# Interface mutations in a minibinder against a bacterial antibiotic biosynthesis monooxygenase

A valine at the start of a helix marks the centre of this site on a bacterial antibiotic biosynthesis monooxygenase. Around it lie a loop rich in small residues and a strand bearing a glutamate. A 77-residue minibinder meets this surface mainly through its second and third helices and the strand between them.

Target sequence: MTSETPTGAVAVARLWRGRTRRDRADAYETYLYDEGVAELGRRALGVQMLRREAGDETEFVVMSFWESVAAMSRFAGADPTRIRHLDRDAEYLIGLPDAVEVFEVKSSSLPGAFLRQRG

Starting binder sequence: NLNRSLVLDPERRRRFERMLESAQRKLAEVPEGSPKAEVLKDVIWILKWMLERGKGLVADQAAIYEWLEEYNIELDQ

The two are predicted to dock like this:
């Protein structure tokens, strides 16, 4: 497009990682979506929840996309890298992560990543 | 008011550096967990983010000033 970025353009990404035991992963996936990712998807410009199996563990990645650091901070609270742990995360996660990672978004060509899922 | 880049020229960099130092001092002076403390943490984080990269977003600068005004926080600039 032109030299100007339209309102709502993606500027930053927030990456959260978590691991569970393989036999707890299906339950956690449902819990993580219902209690966390669904709300995050209503607040962020886009959200992806990814899953990978690694031996006896399952890794989840939640990537969210935001128009500014301030917008992301409003969701995450005072420290944008702070993790909003769900009430039962300690029951599932192998080692609670200390913080999320924040990235500047330089480009994106995944239209679906910025659209909410249609019903 | 677009998500335009904010270039940190030398004058703007110096202003943000003074604001950062001022915010860090004030954070140490307010009660932990207070509304001002939480706002100061947000301001500090965004200032560091912009200073480290030599650029930021107009929207983020605007948010900082709006929060400072809303919470009646004065910083050195």
């Amino acid at each position: 497009m032109t030299s100007e970025t339209p309102t709502g353009a993606v500027a930053v990404a927030r990456l959260w990682r978590g691991r569970t035991r393989r036999d707890r992963a299906d339950a956690y996936e449902t819990y993580l979506y219902d209690e966390g990712v669904a709300e995050l998807g209503r607040r962020a410009l886009g959200v992806q929840m990814l899953r990978r199996e690694a031996g006896d563990e399952t890794e989840f990645v939640v990537m969210s996309f935001w128009e500014s650091v301030a917008a992301m901070s409003r969701f995450a609270g005072a420290d944008p890298t702070r993790i909003r742990h769900l009430d039962r995360d300690a029951e599932y996660l192998i080692g609670l992560p200390d913080a999320v990672e924040v990235f500047e978004v330089k480009s994106s060509s995944l239209p679906g990543a910025f659209l909410r899922q249609r019903g | 008011n677009l998500n335009r880049s904010l270039v940190l020229d030398p004058e703007r960099r110096r202003r943000f550096e003074r604001m950062l130092e001022s915010a860090q001092r004030k954070l140490a002076e307010v009660p932990e967990g207070s509304p001002k403390a939480e706002v100061l943490k947000d301001v500090i984080w965004i200032l560091k983010w912009m200073l480290e990269r030599g650029k930021g977003l107009v929207a983020d600068q605007a948010a900082i000033y709006e929060w400072l005004e809303e919470y009646n926080i004065e910083l050195d600039q």

All structures and outcomes described here come from computation, not from experiment. Each variant carries one binder mutation and is compared with the baseline, the best design up to that point.

## E38Y

Binder Glu38, in helix 2, rests against Ala78 in the target loop. Placed in the starting design, E38Y leaves predicted binding about where it was. Tyrosine keeps the Ala78 contact, and binder Trp67 gains one with target Arg74. The ring finds no new partner, which may be why it adds little, and Glu38 is kept.

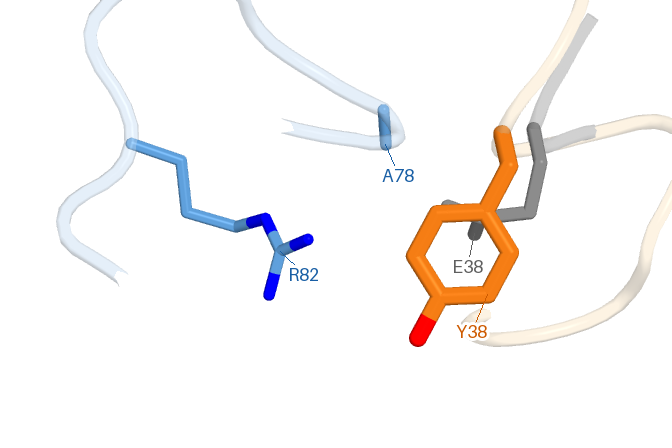
E38Y near target Ala78 and Arg82, with the old side chain in gray, the new one in orange and target residues in blue. Only one of the repeated predictions is pictured each time, with dashes for its possible hydrogen bonds; the text follows the consensus of the predictions, so the two can differ.

## D42M

Binder Asp42, in helix 2, hydrogen-bonds to target Ser73 and meets target Ala78 through both packing and a bond between backbones. Provided D42M is present, the binder's hold is predicted to tighten greatly. Methionine trades the hydrogen bonds for packing against Ser73 and Ala78. Elsewhere, binder Trp45 and Trp67 gain contact with target Met72 and Arg74, respectively, while binder Glu38 leaves Ala78. This patch probably prefers a larger, uncharged side chain to a carboxylate, which is costly to withdraw from water. D42M enters the baseline.

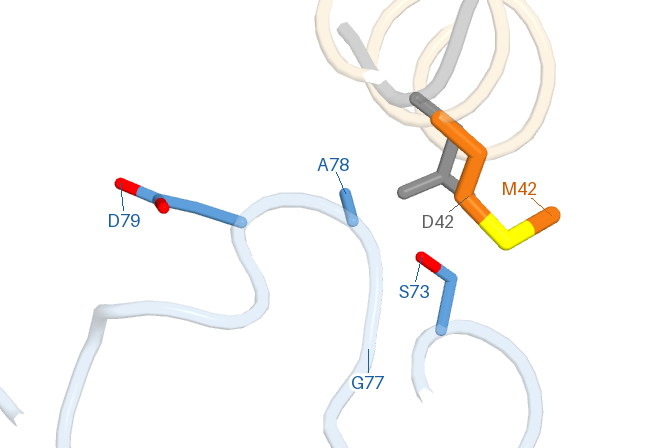
D42M with target Ser73, Gly77, Ala78 and Asp79.

## N3H

Asn3, in a binder loop, grazes target Gly8 and Glu67. Grafting N3H onto the baseline leaves its modelled grip essentially unchanged. Histidine only brushes Gly8, suggesting that the position is peripheral, and the mutation is not kept.

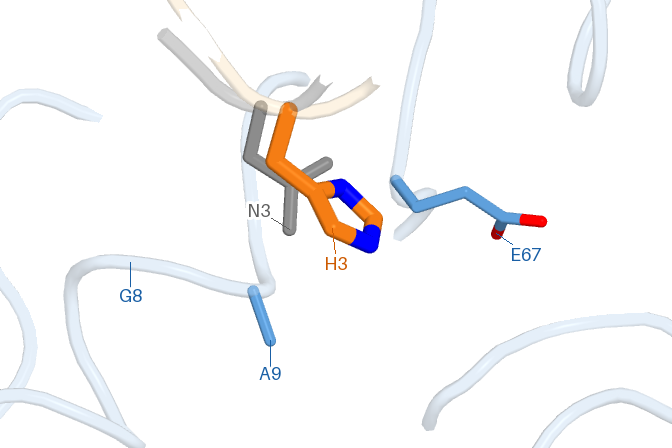
N3H with target Gly8, Ala9 and Glu67.

## D60M

Binder Asp60, in helix 3, hydrogen-bonds to the backbone of target Val69 and Ala70 and lies against Val69. The D60M variant's predicted affinity sinks far below the baseline, and the binder can no longer be placed reliably. Aspartate likely caps the target helix by accepting bonds from the free amide groups of its first turn, a role methionine fills poorly. Asp60 stays.

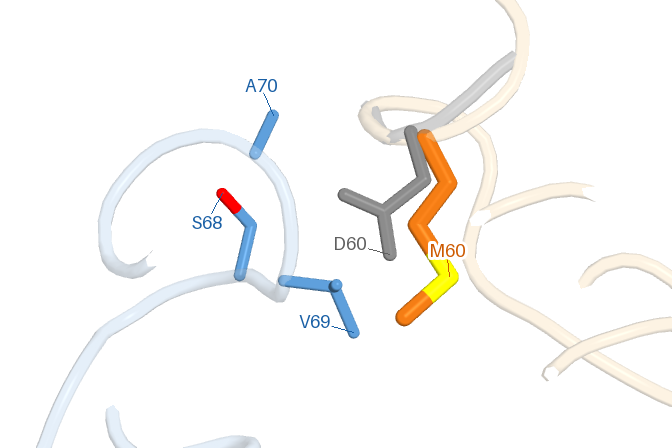
D60M laid onto the baseline pose, with target Ser68, Val69 and Ala70.

## K55H

Binder Lys55, in strand 2, forms a salt bridge with target Glu104 but sits near the like charge of target Lys106. Computed scoring places K55H above the baseline. Histidine hydrogen-bonds to Glu104 and packs against it. Being mostly neutral, it plausibly keeps this partner while escaping repulsion from Lys106. K55H is carried forward alongside D42M.

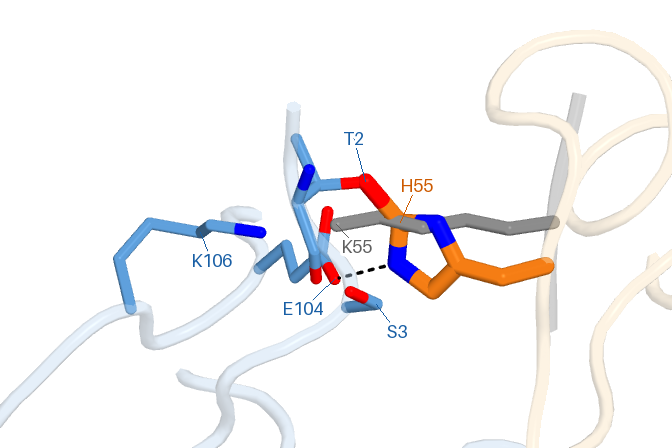
K55H with target Thr2, Ser3, Glu104 and Lys106.

## W45V

Binder Trp45, in helix 2, nestles among target Val69, Met72, Pro80 and Val102. By the model's reckoning, the W45V variant is a weaker binder than the baseline. Only the Pro80 contact survives. Valine is hydrophobic but appears too small to span the target's helix, loop and strand as the indole does, so Trp45 is retained.

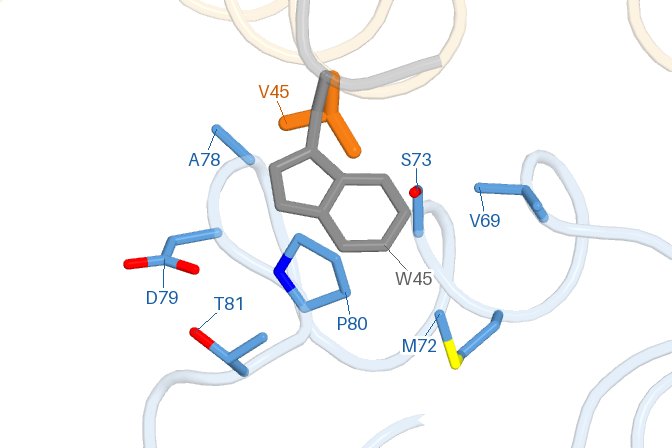
W45V with nearby target residues, including Val69, Met72 and Pro80.

## R53H

Binder Arg53, in helix 2, makes a salt bridge with target Glu104. When placed in the baseline, R53H shifts predicted binding unfavorably. Histidine scarcely reaches the glutamate, probably lacking both the length and the charge needed from this position. Arg53 remains.

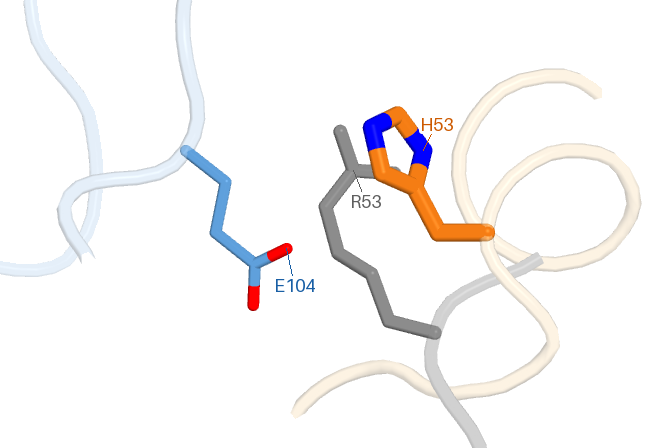
R53H with target Glu104.

## D60L

D60L replaces the binder aspartate that bonds to the backbone of target Val69 and Ala70. With leucine present, the binder's hold is expected to loosen sharply, and no dependable bound arrangement emerges. Leucine resembles aspartate in shape but has no hydrogen-bond acceptor in its side chain, which suggests that shape alone is insufficient. The baseline stands.

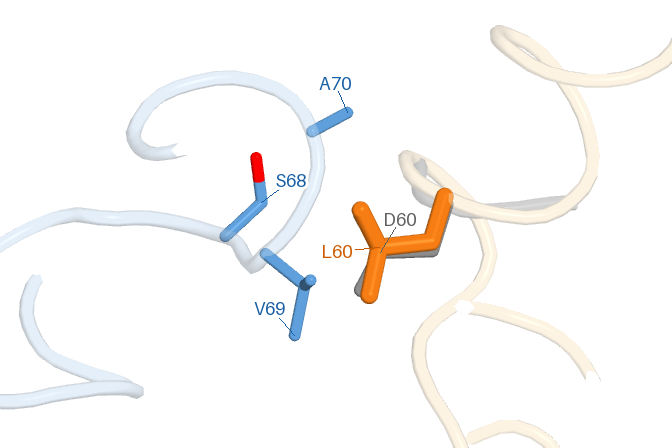
D60L laid onto the baseline pose, with target Ser68, Val69 and Ala70.

## A59Y

Binder Ala59, in helix 3, makes glancing contact with target Ser68. Grafting A59Y onto the baseline loosens its predicted grip. Tyrosine actually packs more fully against Ser68, so the contacts do not explain the loss. Ala59 is kept.

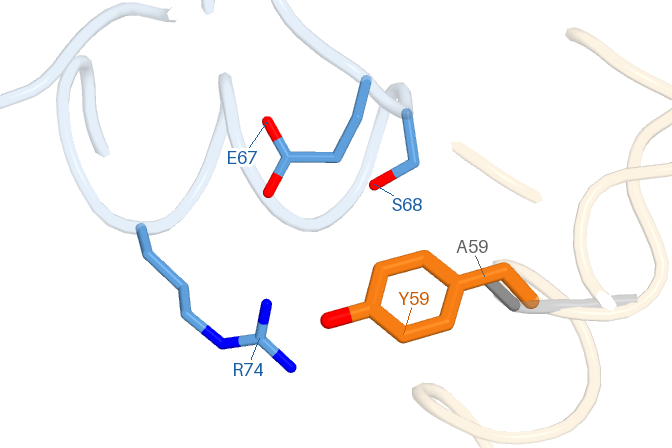
A59Y with target Glu67, Ser68 and Arg74.

## D60K

D60K reverses the charge of the binder side chain facing the backbone of target Val69 and Ala70. The variant's computed affinity falls far below the baseline, and its position on the target is uncertain. Lysine's ammonium group cannot accept hydrogen bonds and probably suits the partly positive end of a helix poorly. The mutation is dropped.

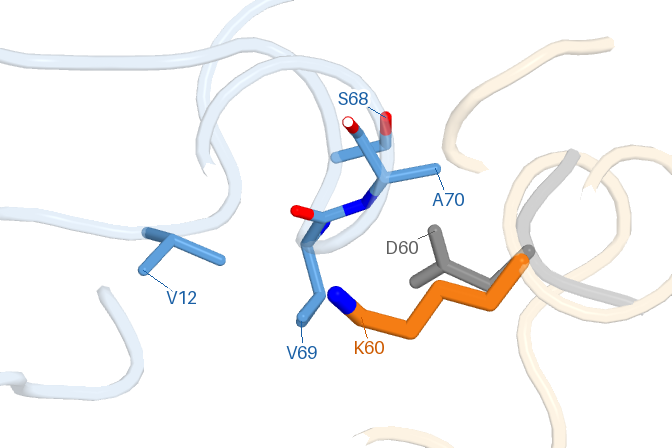
D60K laid onto the baseline pose, with target Val12, Ser68, Val69 and Ala70.

## L8M

Leu8, in a binder loop, has no consistent contact with the target. Scoring of the modelled complex puts L8M about level with the baseline. Methionine does not engage the target either, as might be expected of a conservative swap outside the interface. Leu8 stays.

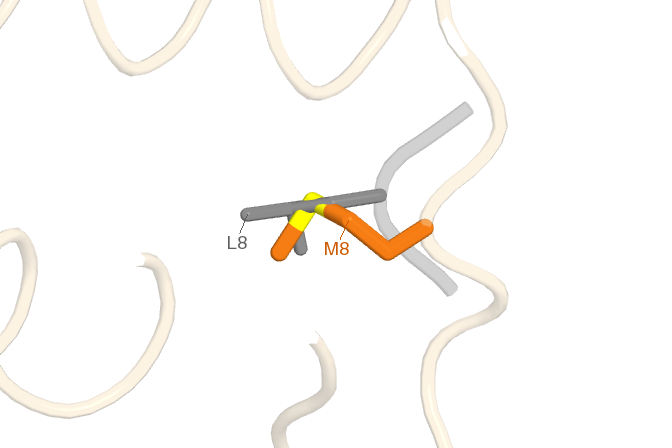
L8M, with no target residue close enough to be drawn.

## D60F

D60F puts an aromatic ring where binder Asp60 bonds to the backbone of target Val69 and Ala70. By the model's reckoning, the variant is a much weaker binder than the baseline, with no trustworthy placement on the target. Like methionine, leucine and lysine, phenylalanine presumably cannot cap the helix. Asp60 is retained.

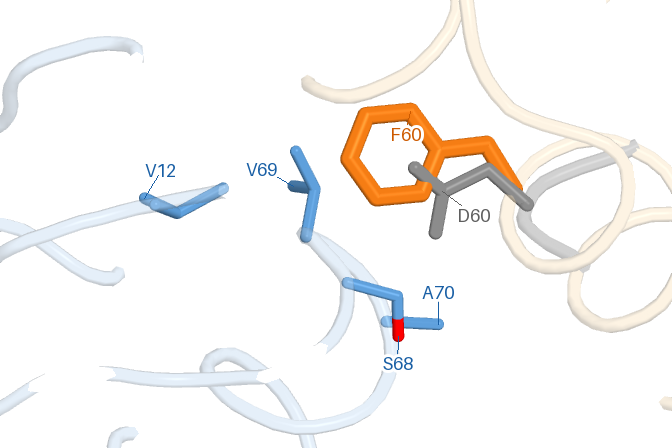
D60F laid onto the baseline pose, with target Val12, Ser68, Val69 and Ala70.

## M42H

Binder Met42 lies against target Ser73 and Ala78. Introduced into the baseline, M42H leaves predicted binding roughly where it was. Histidine keeps both contacts, hydrogen-bonds to Ser73 and also meets target Gly77. The tie fits the idea that neutral bulk matters more here than a bond to Ser73. Met42 is retained.

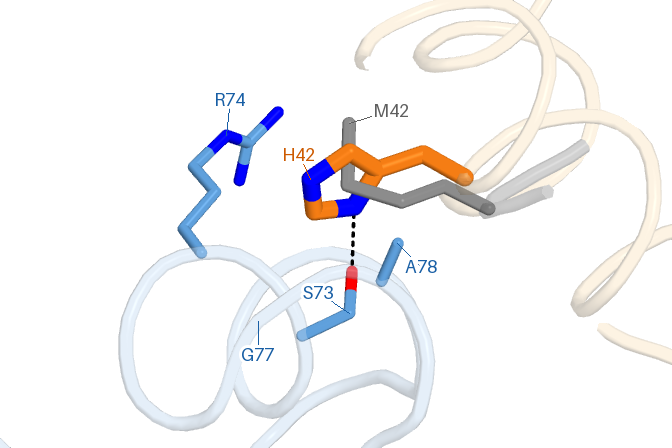
M42H with target Ser73, Arg74, Gly77 and Ala78.

## N3Y

In the current baseline, binder Asn3 hydrogen-bonds to the backbone of target Gly8. With N3Y present, the binder's hold is predicted to stay about the same. Tyrosine gives up that bond and skims target Ala11 and Glu104, which implies that the bond is worth little. Asn3 remains.

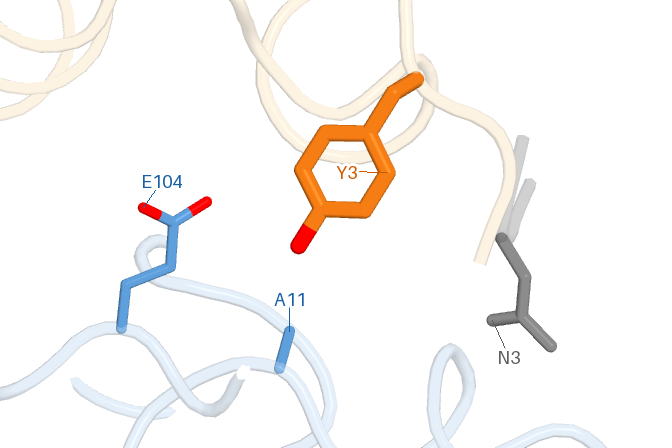
N3Y with target Ala11 and Glu104, the baseline binder laid onto the variant's pose.

## W67R

Binder Trp67, in helix 3, leans on target Ala70 and Arg74. Grafting W67R onto the baseline loosens its modelled grip. Arginine makes no lasting contact, and binder Trp45 exchanges target Met72 for Asp79. Loss of the broad ring is the likely cause, perhaps compounded by a positive charge near Arg74. Trp67 stays.

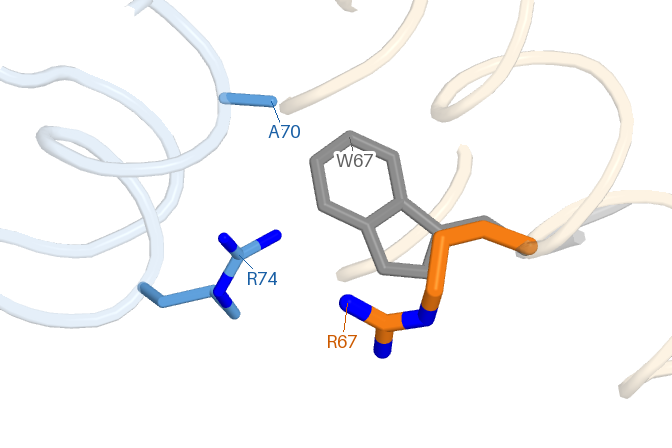
W67R with target Ala70 and Arg74.

## K41G

Binder Lys41, in helix 2, sits against target Ala78. The K41G variant's predicted affinity rises above the baseline. Glycine only grazes Ala78, and binder Met42 loses its contact there, but binder Glu38 now meets target Gly77 and hydrogen-bonds to the Ala78 backbone. Removing the long side chain may let the target loop settle against Glu38, outweighing glycine's usual cost in a helix. K41G joins the baseline.

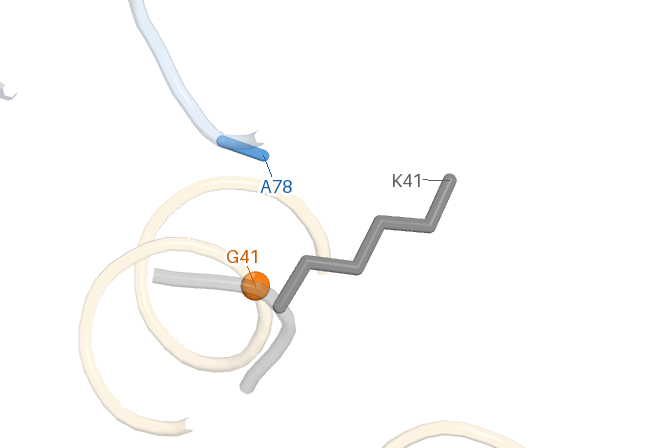
K41G with target Ala78.

## R53N

R53N puts a short amide in place of the binder arginine paired with target Glu104. Computed scoring places it below the baseline. Asparagine, like histidine earlier, hardly contacts the glutamate, again pointing to the salt bridge as the useful feature. Arg53 is kept.

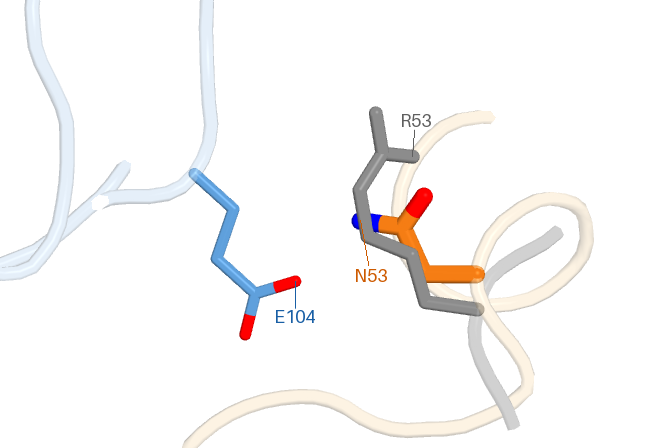
R53N with target Glu104.

## I46E

Binder Ile46, in helix 2, covers target Val69 and Ala70. The model rates the I46E variant a weaker binder than the baseline. Glutamate preserves both contacts and adds a hydrogen bond to the Ala70 backbone, but this probably fails to repay the cost of placing a charge against a nonpolar patch. Ile46 remains.

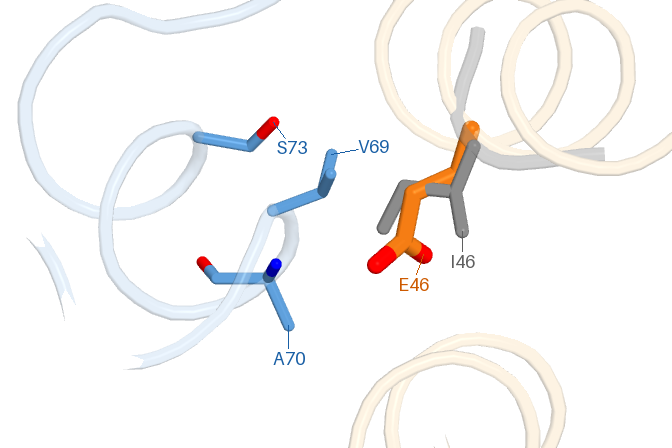
I46E with target Val69, Ala70 and Ser73.

## N3Q

Binder Asn3 now only brushes target Gly8. When placed in the baseline, N3Q leaves predicted binding about where it was. Glutamine reaches target Ala9 and hydrogen-bonds to the backbone of target Glu67, yet contacts from this loop again seem to count for little. The mutation is not adopted.

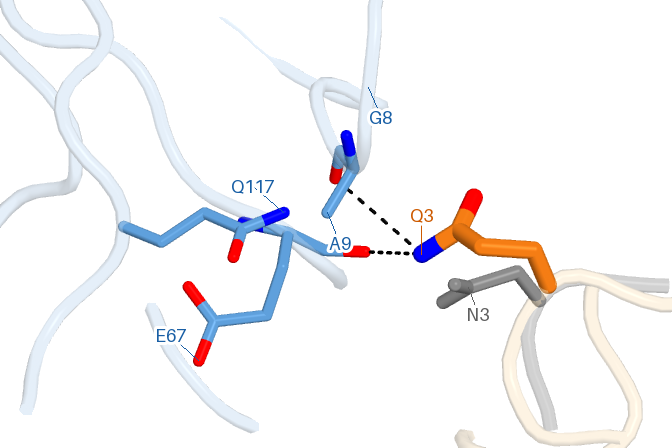
N3Q with target Gly8, Ala9, Glu67 and Gln117.

## The resulting design

The best design combines K41G, D42M and K55H. It is predicted to bind far better than the starting design, and its interface is modelled with confidence.

Final binder sequence: NLNRSLVLDPERRRRFERMLESAQRKLAEVPEGSPKAEVLGMVIWILKWMLERGHGLVADQAAIYEWLEEYNIELDQ

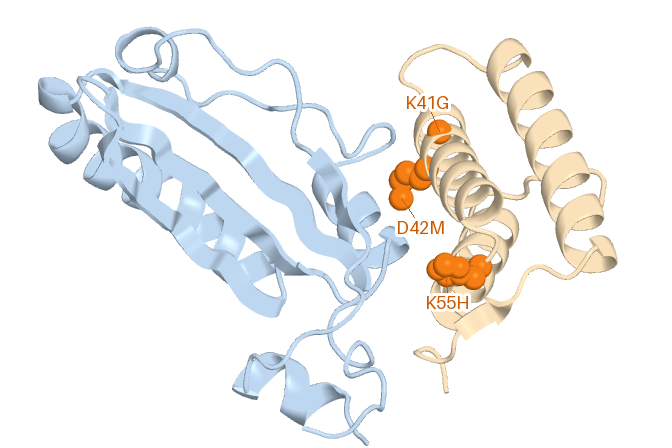
The final complex, with the target in pale blue, the binder in pale orange and the side chains that differ from the start as orange spheres.

The predictions favor, above all, an aspartate at binder position 60 to accept hydrogen bonds from the backbone of target Val69 and Ala70. Around it they favor large nonpolar binder side chains: Trp45 among target Val69, Met72, Pro80 and Val102, Ile46 over Val69 and Ala70, and Trp67 against Ala70 and Arg74. Binder Trp49 and Leu57 also line the interface, though no variant tests them. Target Glu104 is best met by a long cation at binder position 53 and a mostly neutral hydrogen-bonding partner at 55. Beside the target loop, neutral bulk at binder position 42 and glycine at 41 fare best.

The predictions argue against nonpolar or positive replacements for binder Asp60, carboxylates at 42 or 46, shorter side chains at 45 or 53, lysine at 55, tyrosine at 59 and arginine at 67. The mutations tried at binder loop positions 3 and 8 make little predicted difference.